The target is an antibiotic biosynthesis monooxygenase from the Bacteroidota/Chlorobiota group, or possibly one domain of it. The site is a helical stretch and its neighboring loops, and the binder is an antibody Fv with heavy and light chains.

Target sequence: MKQIFIDQFIVPAIAQQEFKERMKVNRDFIKKLDGFVEDKAYERHDERGNLICITTAIWENEYVLQKAKEAVQQLYQQQGFDMKAMLQRLHISMERNTYQAITD

Starting design: VH: EVKLLESGGGLVQPGGSLKLSCAASGFPFSKSWMNWVRQAPGKGLEWIGEIYKDGSIINYTPSLKDKFIISRDNAKNTLYLQMIKVRSEDTALYYCVRIIVKTAYFESWGQGTLVTVSA VL: QAVVTQESALTTSPGETVTLTCRSSTGAGADRLLANWVQEKPDHLFTGLIGGTSNRVPGVPARFSGSLIGDKAALTITGAQTEDEAIYFCALYSNSQWVFGGGTKLTVL

Predicted complex (target, then binder):
């Protein structure tokens, strides 16, 4: 069953450039992975000037989603990149969930 | 047509080492995730592990992690299984298996190579 | 740590419908929702049948189908043939590993 991976980020104004650069790296990478179906990114700004960003990625099944997570962790390791540390340093909040499509 | 041919099996003493090979043809090996599976005499199947198409990710059954090393040479279309400090319980037929990642099925199986561990 | 359980043996007759089941001992994640089915014939001839719970491998007869029944993966043979007498293994995906069941010996009489 297809897996819909959804992240919501709340990004302070000073963090938006670095956040968007990392998001582009990640999105360019996952498009090359086996079982990738599509991704979308959406944005708005709140009253405080924060960027509210939602990303969606659709995967063919649970197996390929798990393999994609492993590939991304390997990419981070090769780049010397720590996502949790970046989010903490830049005061970015993230909510991450996996969904299945409601079908007829 | 897809072909997977395992080789390198044989008689080995306990504590010894052995490296198995799987020659692949008839499909894009360098774009395929590959697996090792074994079957001990009179027993069922046991998944040993998997290797990503470029070799960058390798996962093992946790209890087997220190006993085996999976590797591949995409220039030679060959999958490898290094066996370390073998024990009598490692006596089995060893199979290489192609998985189709998009649909998550074990499509193609080799005919196996027999490893016999005896004192 | 997961144990995958299958019926040890089933008997059917030509033309009958038979269902084999596959269950994980644990409920961790979506692992019991992603099943593989493999057929073993003499001598140790393995053929992939079903992956991703319901995706038939190309060239596999249409009488083989995969599904979920409650918390179990199921392999259904609709109109069993004498040549379907074999051992059927399921594998369930969990925690970055595949775990095989003990296999079901199907007898077709």
């Amino acid at each position: 069953m297809k897996q819909i991976f959804i992240d919501q980020f709340i990004v302070p104004a000073i963090a938006q450039q670095e956040f968007k650069e990392r998001m582009k790296v990640n999105r360019d990478f996952i498009k090359k992975l086996d079982g990738f179906v599509e991704d979308k990114a959406y944005e708005r700004h709140d009253e405080r000037g924060n960027l509210i960003c939602i990303t969606t990625a659709i995967w063919e099944n649970e197996y390929v989603l798990q393999k994609a997570k492993e590939a991304v962790q390997q990419l981070y390791q090769q780049q010397g990149f720590d996502m949790k540390a970046m989010l903490q340093r830049l005061h970015i909040s993230m909510e991450r969930n996996t969904y299945q499509a409601i079908t007829d | 047509e897809v072909k997977l041919l395992e080789s390198g099996g044989g008689l080995v003493q306990p504590g010894g080492s052995l490296k198995l090979s799987c020659a692949a043809s008839g499909f894009p090996f360098s774009k395929s995730w590959m697996n090792w599976v074994r079957q001990a005499p009179g027993k069922g199947l046991e998944w040993i592990g998997e290797i990503y198409k470029d070799g960058s990710i390798i996962n093992y059954t946790p209890s087997l992690k220190d006993k085996f090393i999976i590797s591949r040479d995409n220039a030679k279309n060959t999958l490898y299984l290094q066996m370390i400090k073998v024990r009598s319980e490692d006596t089995a037929l060893y199979y290489c298996v192609r998985i189709i990642v998009k649909t998550a099925y074990f499509e193609s199986w080799g005919q196996g190579t027999l490893v016999t561990v005896s004192a | 740590q997961a144990v995958v359980t299958q019926e040890s043996a089933l008997t059917t007759s030509p033309g009958e419908t038979v269902t084999l089941t596959c269950r994980s001992s644990t409920g961790a994640g979506a692992d019991r929702l992603l099943a593989n089915w493999v057929q073993e014939k003499p001598d140790h001839l393995f053929t992939g049948l079903i992956g991703g719970t319901s995706n038939r491998v190309p060239g596999v007869p249409a009488r083989f189908s995969g599904s979920l029944i409650g918390d179990k993966a199921a392999l259904t043979i609709t109109g069993a043939q004498t040549e379907d007498e074999a051992i059927y293994f399921c594998a369930l995906y969990s925690n970055s590993q595949w775990v095989f069941g003990g296999g079901t010996k199907l007898t077709v009489l």

Residues are numbered sequentially along each chain. On the target, the helical part of the site runs from Glu62 to Gln74, and the loops supply Asp34, Gly35, Glu60 and Asn61. All structures and binding changes here are computed predictions, not measurements. Each mutant is compared with the parent sequence, meaning the best design so far.

Problem: Light Leu34 and light Trp98 both rest against the target's Tyr63. True or false: changing leucine 34 to phenylalanine and tryptophan 98 to tyrosine weakens predicted binding.

Solution: True, it is predicted to weaken. The mutant has no reliable docked position. Reshaping two neighbors of Tyr63 may spoil the fit around its ring, though either substitution could be responsible.

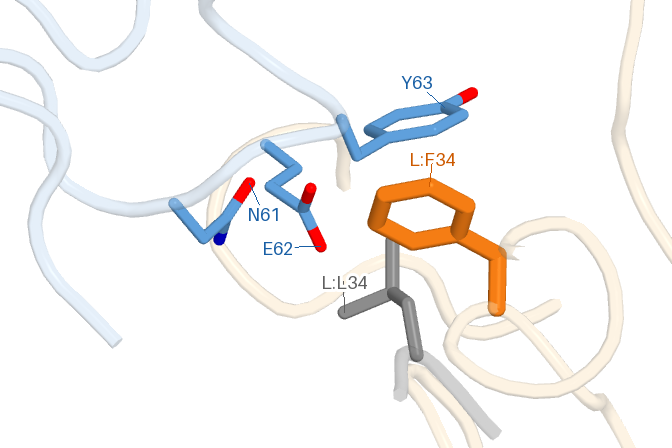
Light leucine 34 to phenylalanine near target Asn61, Glu62 and Tyr63, with the old side chain gray, the new one orange and the target blue. The close-ups each come from a single predicted structure, whose polar contacts are dashed; only those that persist from model to model count as bonds in the text.

Problem: Heavy Ile99 touches the target's Tyr63, and light Tyr93 touches Tyr63 and Gln66. Would isoleucine 99 to valine plus tyrosine 93 to alanine be expected to raise or lower binding?

Solution: Lower it sharply, most likely. No convincing complex emerges. Both side chains shrink, which probably leaves Tyr63 poorly covered.

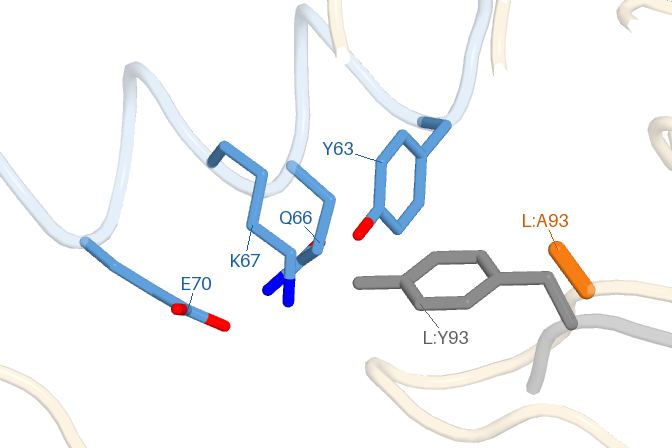
Light tyrosine 93 to alanine near target Tyr63, Gln66, Lys67 and Glu70.

Problem: Heavy Glu50 hydrogen bonds to the target's Tyr63 and forms a salt bridge with Lys67, while sitting near the like-charged Glu70. Heavy Asn59 hydrogen bonds to Glu70. Is predicted binding preserved, improved or reduced by glutamate 50 to tyrosine with asparagine 59 to threonine?

Solution: Reduced, and the modelled placement becomes uncertain. Tyrosine cannot form the salt bridge, and the shorter threonine may not reach Glu70, but their effects cannot be separated.

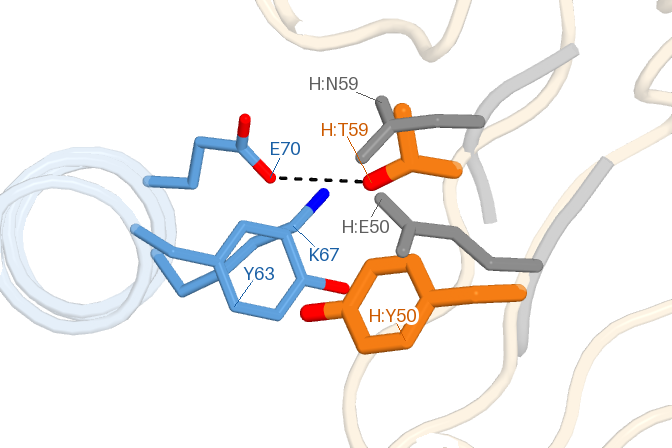
Heavy glutamate 50 to tyrosine and asparagine 59 to threonine near target Tyr63, Lys67 and Glu70.

Problem: Light Trp98, in CDR-L3, lies against the target's Tyr63. Is the tryptophan 98 to isoleucine mutant predicted to bind more tightly than the parent sequence?

Solution: No, much less tightly, with no dependable binding position. This lone substitution suggests that being hydrophobic is not enough here: Tyr63 seems to need the broad, flat face of tryptophan.

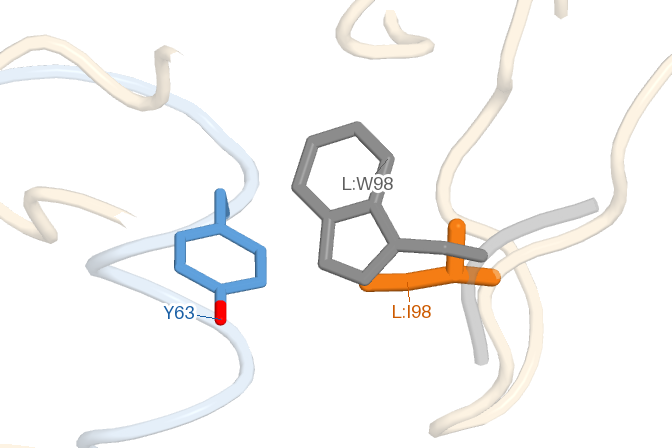
Light tryptophan 98 to isoleucine beside target Tyr63.

Problem: Heavy Glu50 makes its polar links to the target's Tyr63 and Lys67. True or false: glutamate 50 to phenylalanine, alone, weakens predicted binding.

Solution: False; predicted binding hardly shifts. Phe50 leans against Lys67. Heavy Trp33 picks up the target's Asp34, Tyr63 and Val64, while heavy Val101 lets go of Asp34 and Tyr63. New packing and relief from Glu70's repulsion may offset the lost polar bonds. The parent sequence stays.

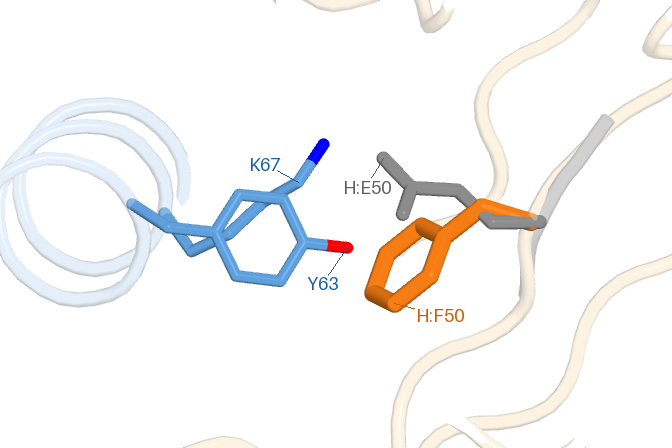
Heavy glutamate 50 to phenylalanine near target Tyr63 and Lys67.

Problem: Light Leu34, in CDR-L1, borders the target's Tyr63. Would leucine 34 to proline be expected to raise or lower binding?

Solution: Neither; the prediction is about level. Pro34 keeps the Tyr63 contact and also meets Glu62. A compact nonpolar ring apparently serves as well as leucine, but the substitution is not adopted.

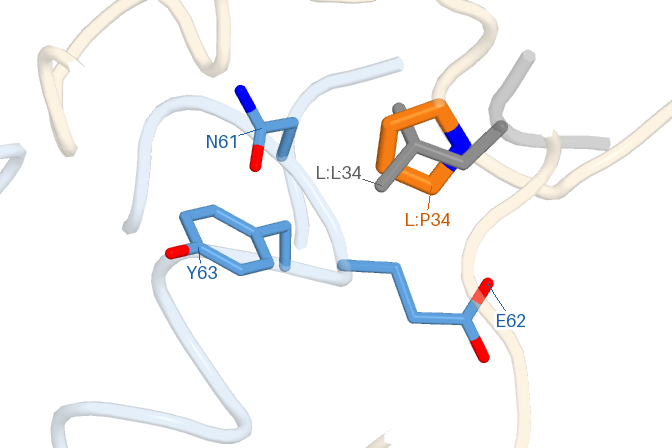
Light leucine 34 to proline near target Asn61, Glu62 and Tyr63.

Problem: The ring of light Tyr93 sits against the target's Tyr63 and Gln66. Is predicted binding preserved, improved or reduced by tyrosine 93 to aspartate?

Solution: Greatly reduced, and the antibody no longer docks with any certainty. Aspartate removes the aromatic surface and brings negative charge toward a helix already carrying Glu62 and Glu70. Both probably hurt.

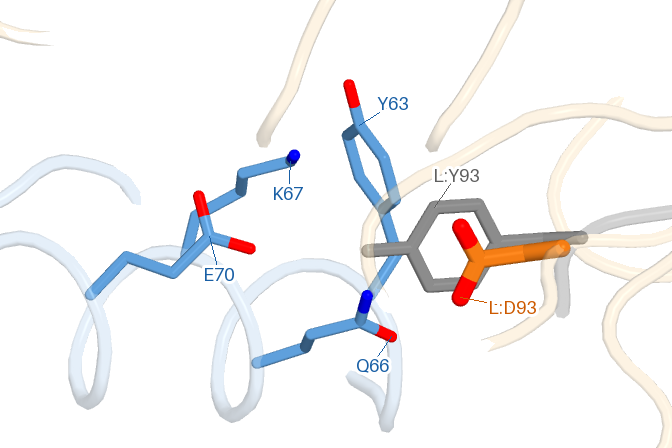
Light tyrosine 93 to aspartate near target Tyr63, Gln66, Lys67 and Glu70.

Problem: Heavy Glu50 pairs with the target's Lys67 and Tyr63, while heavy Tyr52 has no consistent partner. Does glutamate 50 to arginine with tyrosine 52 to threonine give tighter predicted binding than the parent sequence?

Solution: No, far weaker, with no trustworthy arrangement of the complex. Arginine beside Lys67 would turn attraction into repulsion, although losing Tyr52 may contribute too.

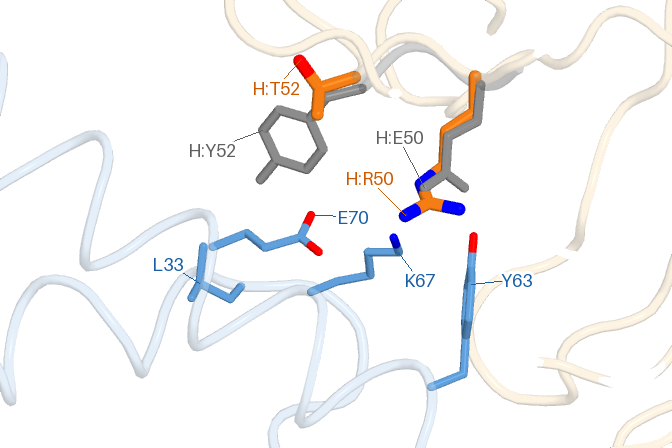
Heavy glutamate 50 to arginine and tyrosine 52 to threonine, overlaid on the parent's pose near target Leu33, Tyr63, Lys67 and Glu70.

Problem: Heavy Val101 touches the target's Asp34, Tyr63 and Val64, and light Tyr93 touches Tyr63 and Gln66. True or false: valine 101 to leucine with tyrosine 93 to tryptophan weakens predicted binding.

Solution: False; it is modelled as about the same. Both larger residues keep their partners and reach Lys67, and Leu101 adds a backbone hydrogen bond to Asn61. Heavy Ala104 loses Tyr63, however, so the extra bulk may just redistribute the packing. Neither substitution is kept.

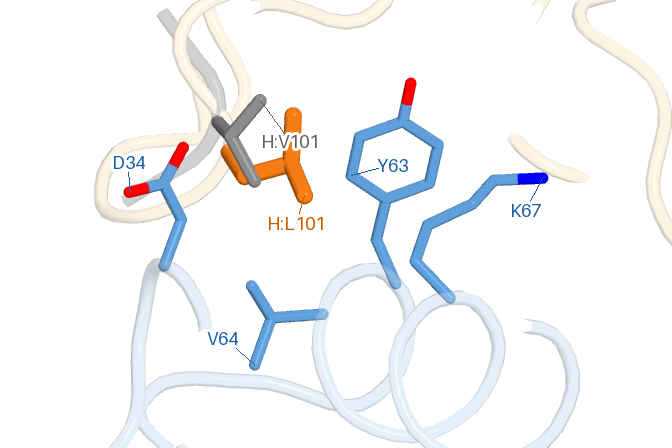
Heavy valine 101 to leucine near target Asp34, Tyr63, Val64 and Lys67.

Problem: Heavy Trp33 lies along the target's Lys67, the salt-bridge partner of heavy Glu50, which also bonds to Tyr63. Would tryptophan 33 to asparagine plus glutamate 50 to lysine be expected to raise or lower binding?

Solution: Lower it a great deal, most likely. The docking is unresolved. Lys67 would lose an aromatic neighbor and face another positive charge. The result echoes the arginine mutant, though neither isolates position 50.

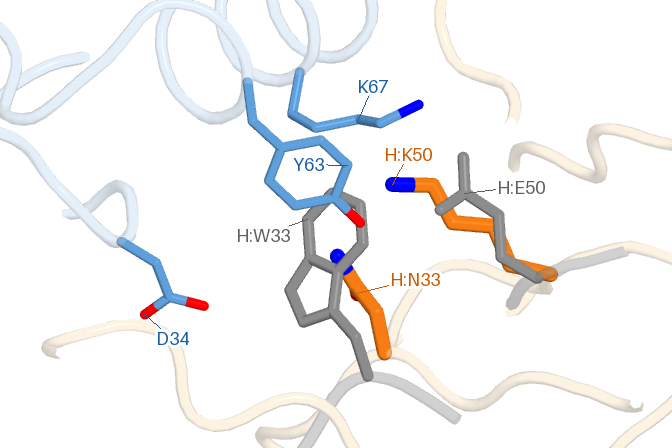
Heavy tryptophan 33 to asparagine and glutamate 50 to lysine, overlaid on the parent's pose near target Asp34, Tyr63 and Lys67.

Problem: Light Tyr93 contacts the target's Tyr63 and Gln66, and light Ser96 hydrogen bonds to Gln66. Is predicted binding preserved, improved or reduced by tyrosine 93 to phenylalanine with serine 96 to asparagine?

Solution: Improved. Phe93 keeps the same contacts without a hydroxyl. Asn96 rests against Gln66 and hydrogen bonds to Lys67 and Glu70. An amide can both accept and donate hydrogen bonds, which plausibly suits these opposite charges, but the credit belongs to the pair of substitutions. This mutant becomes the parent sequence.

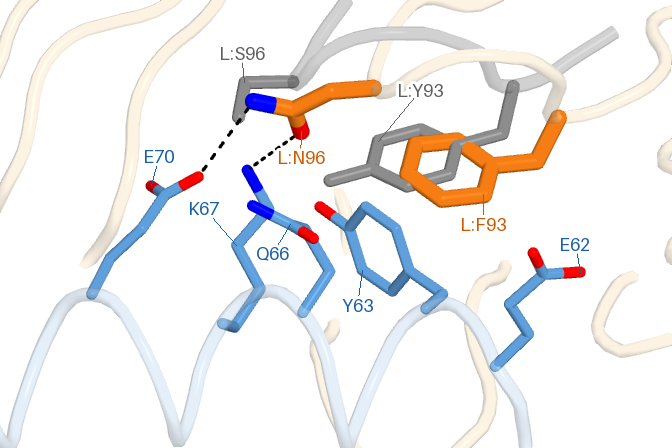
Light tyrosine 93 to phenylalanine and serine 96 to asparagine near target Glu62, Tyr63, Gln66, Lys67 and Glu70.

Problem: In the new parent, heavy Tyr52 touches the target's Gln74, and light Leu34 touches Asn61 and Tyr63. Is a mutant with tyrosine 52 to phenylalanine and leucine 34 to phenylalanine predicted to bind more tightly?

Solution: No, less tightly. Phe52 has no lasting contact, while Phe34 adds Glu62. Heavy Ile57 gains the target's Ala71, but heavy Val101 loses Lys67 and heavy Lys102 loses Gly35. Phe34 may nudge CDR-H3 aside, though the missing hydroxyl at 52 could also matter.

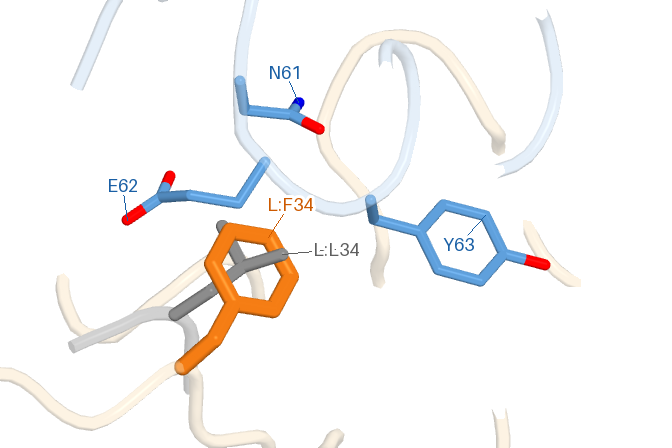
Light leucine 34 to phenylalanine near target Asn61, Glu62 and Tyr63.

Problem: Light Phe93 presses against the target's Tyr63 and Gln66. True or false: phenylalanine 93 to methionine weakens predicted binding.

Solution: True, and by a wide margin; the complex cannot be placed reliably. Methionine is hydrophobic but flexible, so the position seems to call for a rigid, flat ring.

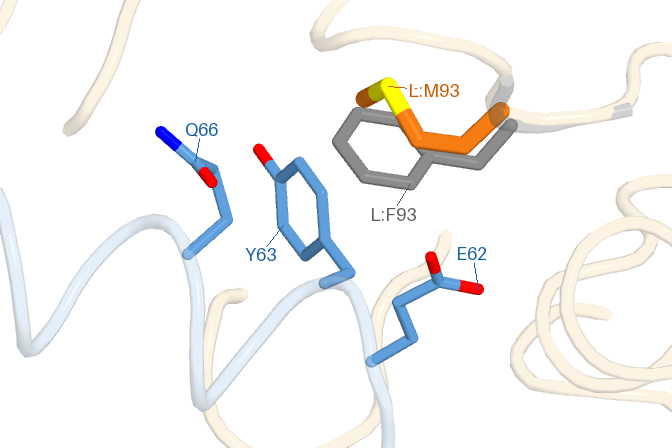
Light phenylalanine 93 to methionine, overlaid on the parent's pose near target Glu62, Tyr63 and Gln66.

Problem: Light Asp31 only grazes the target's Met1 and Gln100. Light Asn96 touches Gln66 and bonds to Lys67 and Glu70. Would aspartate 31 to threonine with asparagine 96 to serine be expected to raise or lower binding?

Solution: Lower it, most likely. Thr31 finds no stable partner, and Ser96 hydrogen bonds to Gln66 but misses Lys67 and Glu70. This supports a role for asparagine's longer reach, although position 31 changes too.

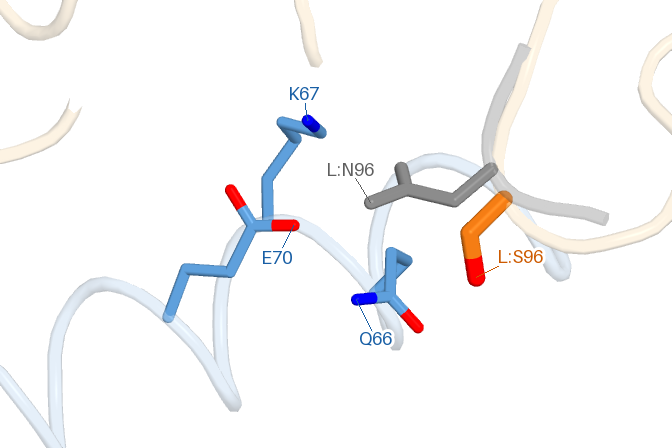
Light asparagine 96 to serine near target Gln66, Lys67 and Glu70.

Problem: Light Asp31 brushes the target's Met1 and Gln100, and light Phe93 meets Tyr63 and Gln66. Is predicted binding preserved, improved or reduced by aspartate 31 to histidine with phenylalanine 93 to leucine?

Solution: Reduced. His31 settles against Met1. Leu93 keeps Tyr63 but trades Gln66 for Glu62, and light Asn96 loses its bonds to Lys67 and Glu70. The ring at 93 may help position CDR-L3, though an effect of His31 is not ruled out.

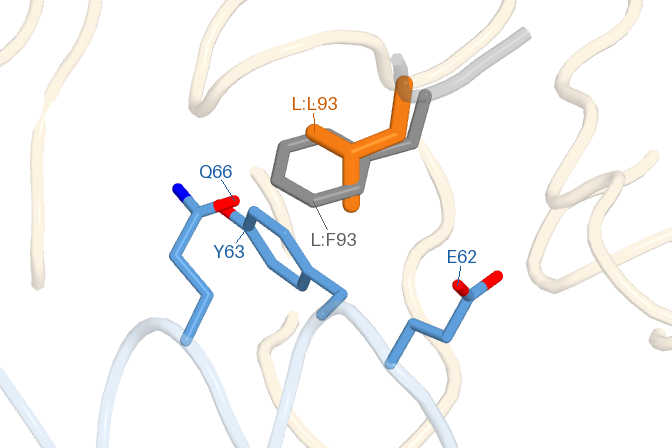
Light phenylalanine 93 to leucine near target Glu62, Tyr63 and Gln66.

Problem: Heavy Tyr105, in CDR-H3, makes no regular contact with the target. Is the tyrosine 105 to arginine mutant predicted to bind more tightly than the parent sequence?

Solution: Yes, more tightly, though Arg105 also stays clear of the target. Heavy Glu50 regains its hydrogen bond to Tyr63 and heavy Lys102 its contact with Glu60, while heavy Ser56 loses a bond to Gln74 and heavy Val101 loses Lys67. These shifts do not clearly explain the gain, which may be indirect. Arg105 joins the parent sequence.

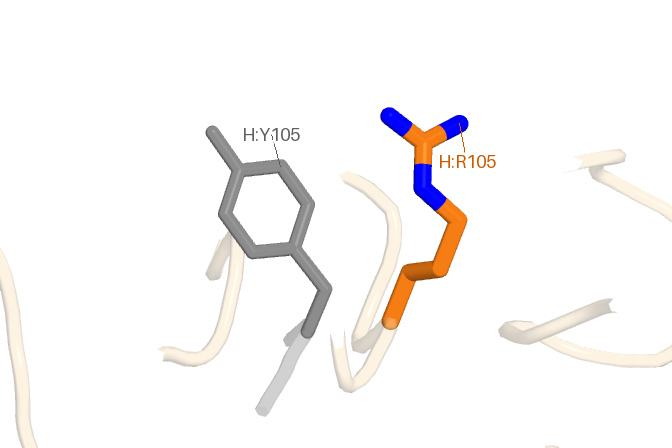
Heavy tyrosine 105 to arginine, with no target residue close enough to draw.

Problem: Heavy Lys53 forms a salt bridge with the target's Asp34. Heavy Val101 touches Asp34, Tyr63 and Val64, and its backbone bonds to Asn61. True or false: lysine 53 to proline with valine 101 to isoleucine weakens predicted binding.

Solution: False, it is predicted to strengthen. Pro53 gives up the salt bridge and makes no steady contact. Ile101 exchanges Asp34 for Lys67 while keeping its other partners, and heavy Ser56 bonds to Gln74 again. Proline may stiffen CDR-H2 and isoleucine may fit the helix better, but neither is tested alone. Both are carried forward.

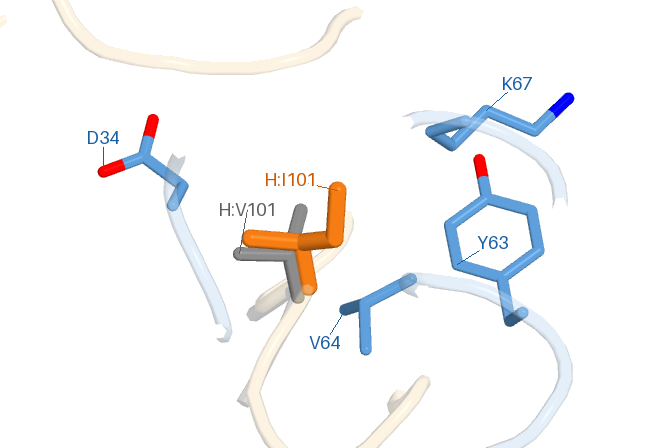
Heavy valine 101 to isoleucine near target Asp34, Tyr63, Val64 and Lys67.

That mutant is the best design overall, with a confidently modelled interface and far better predicted binding than the start. It carries heavy Pro53, Ile101 and Arg105, and light Phe93 and Asn96.

Final design: VH: EVKLLESGGGLVQPGGSLKLSCAASGFPFSKSWMNWVRQAPGKGLEWIGEIYPDGSIINYTPSLKDKFIISRDNAKNTLYLQMIKVRSEDTALYYCVRIIIKTARFESWGQGTLVTVSA VL: QAVVTQESALTTSPGETVTLTCRSSTGAGADRLLANWVQEKPDHLFTGLIGGTSNRVPGVPARFSGSLIGDKAALTITGAQTEDEAIYFCALFSNNQWVFGGGTKLTVL

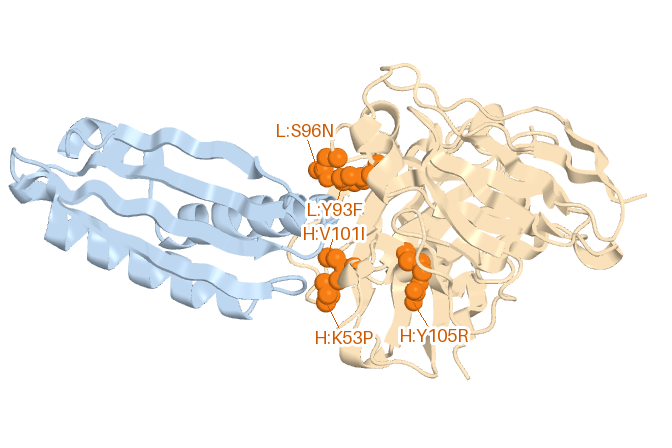
The whole final complex, with the target pale blue, the binder pale orange and the side chains that differ from the start as orange spheres.

Above all, the predictions favor a snug nonpolar enclosure for the target's Tyr63: tryptophan at light 98, an aromatic ring at light 93, leucine or proline at light 34, and heavy Ile99, Ile101 and Ala104 completing the wall.

Around that core, they favor polar partners along the helix. Light Asn96 bridges the target's Lys67 and Glu70, heavy Tyr52 and Asn59 bond to Glu70, and heavy Ser56 bonds to Gln74. Heavy Glu50 pairs with Lys67, though phenylalanine does about as well. In the target's loops, Asn61 bonds to the backbone of heavy 101 and 102, and Asp34 meets heavy Trp33. Arginine is favored at heavy 105, away from the contact surface.

The predictions argue most clearly against giving up the aromatic rings at light 93 and 98. Positive charge at heavy 50 and phenylalanine at light 34 also look best avoided, although that evidence comes only from paired substitutions.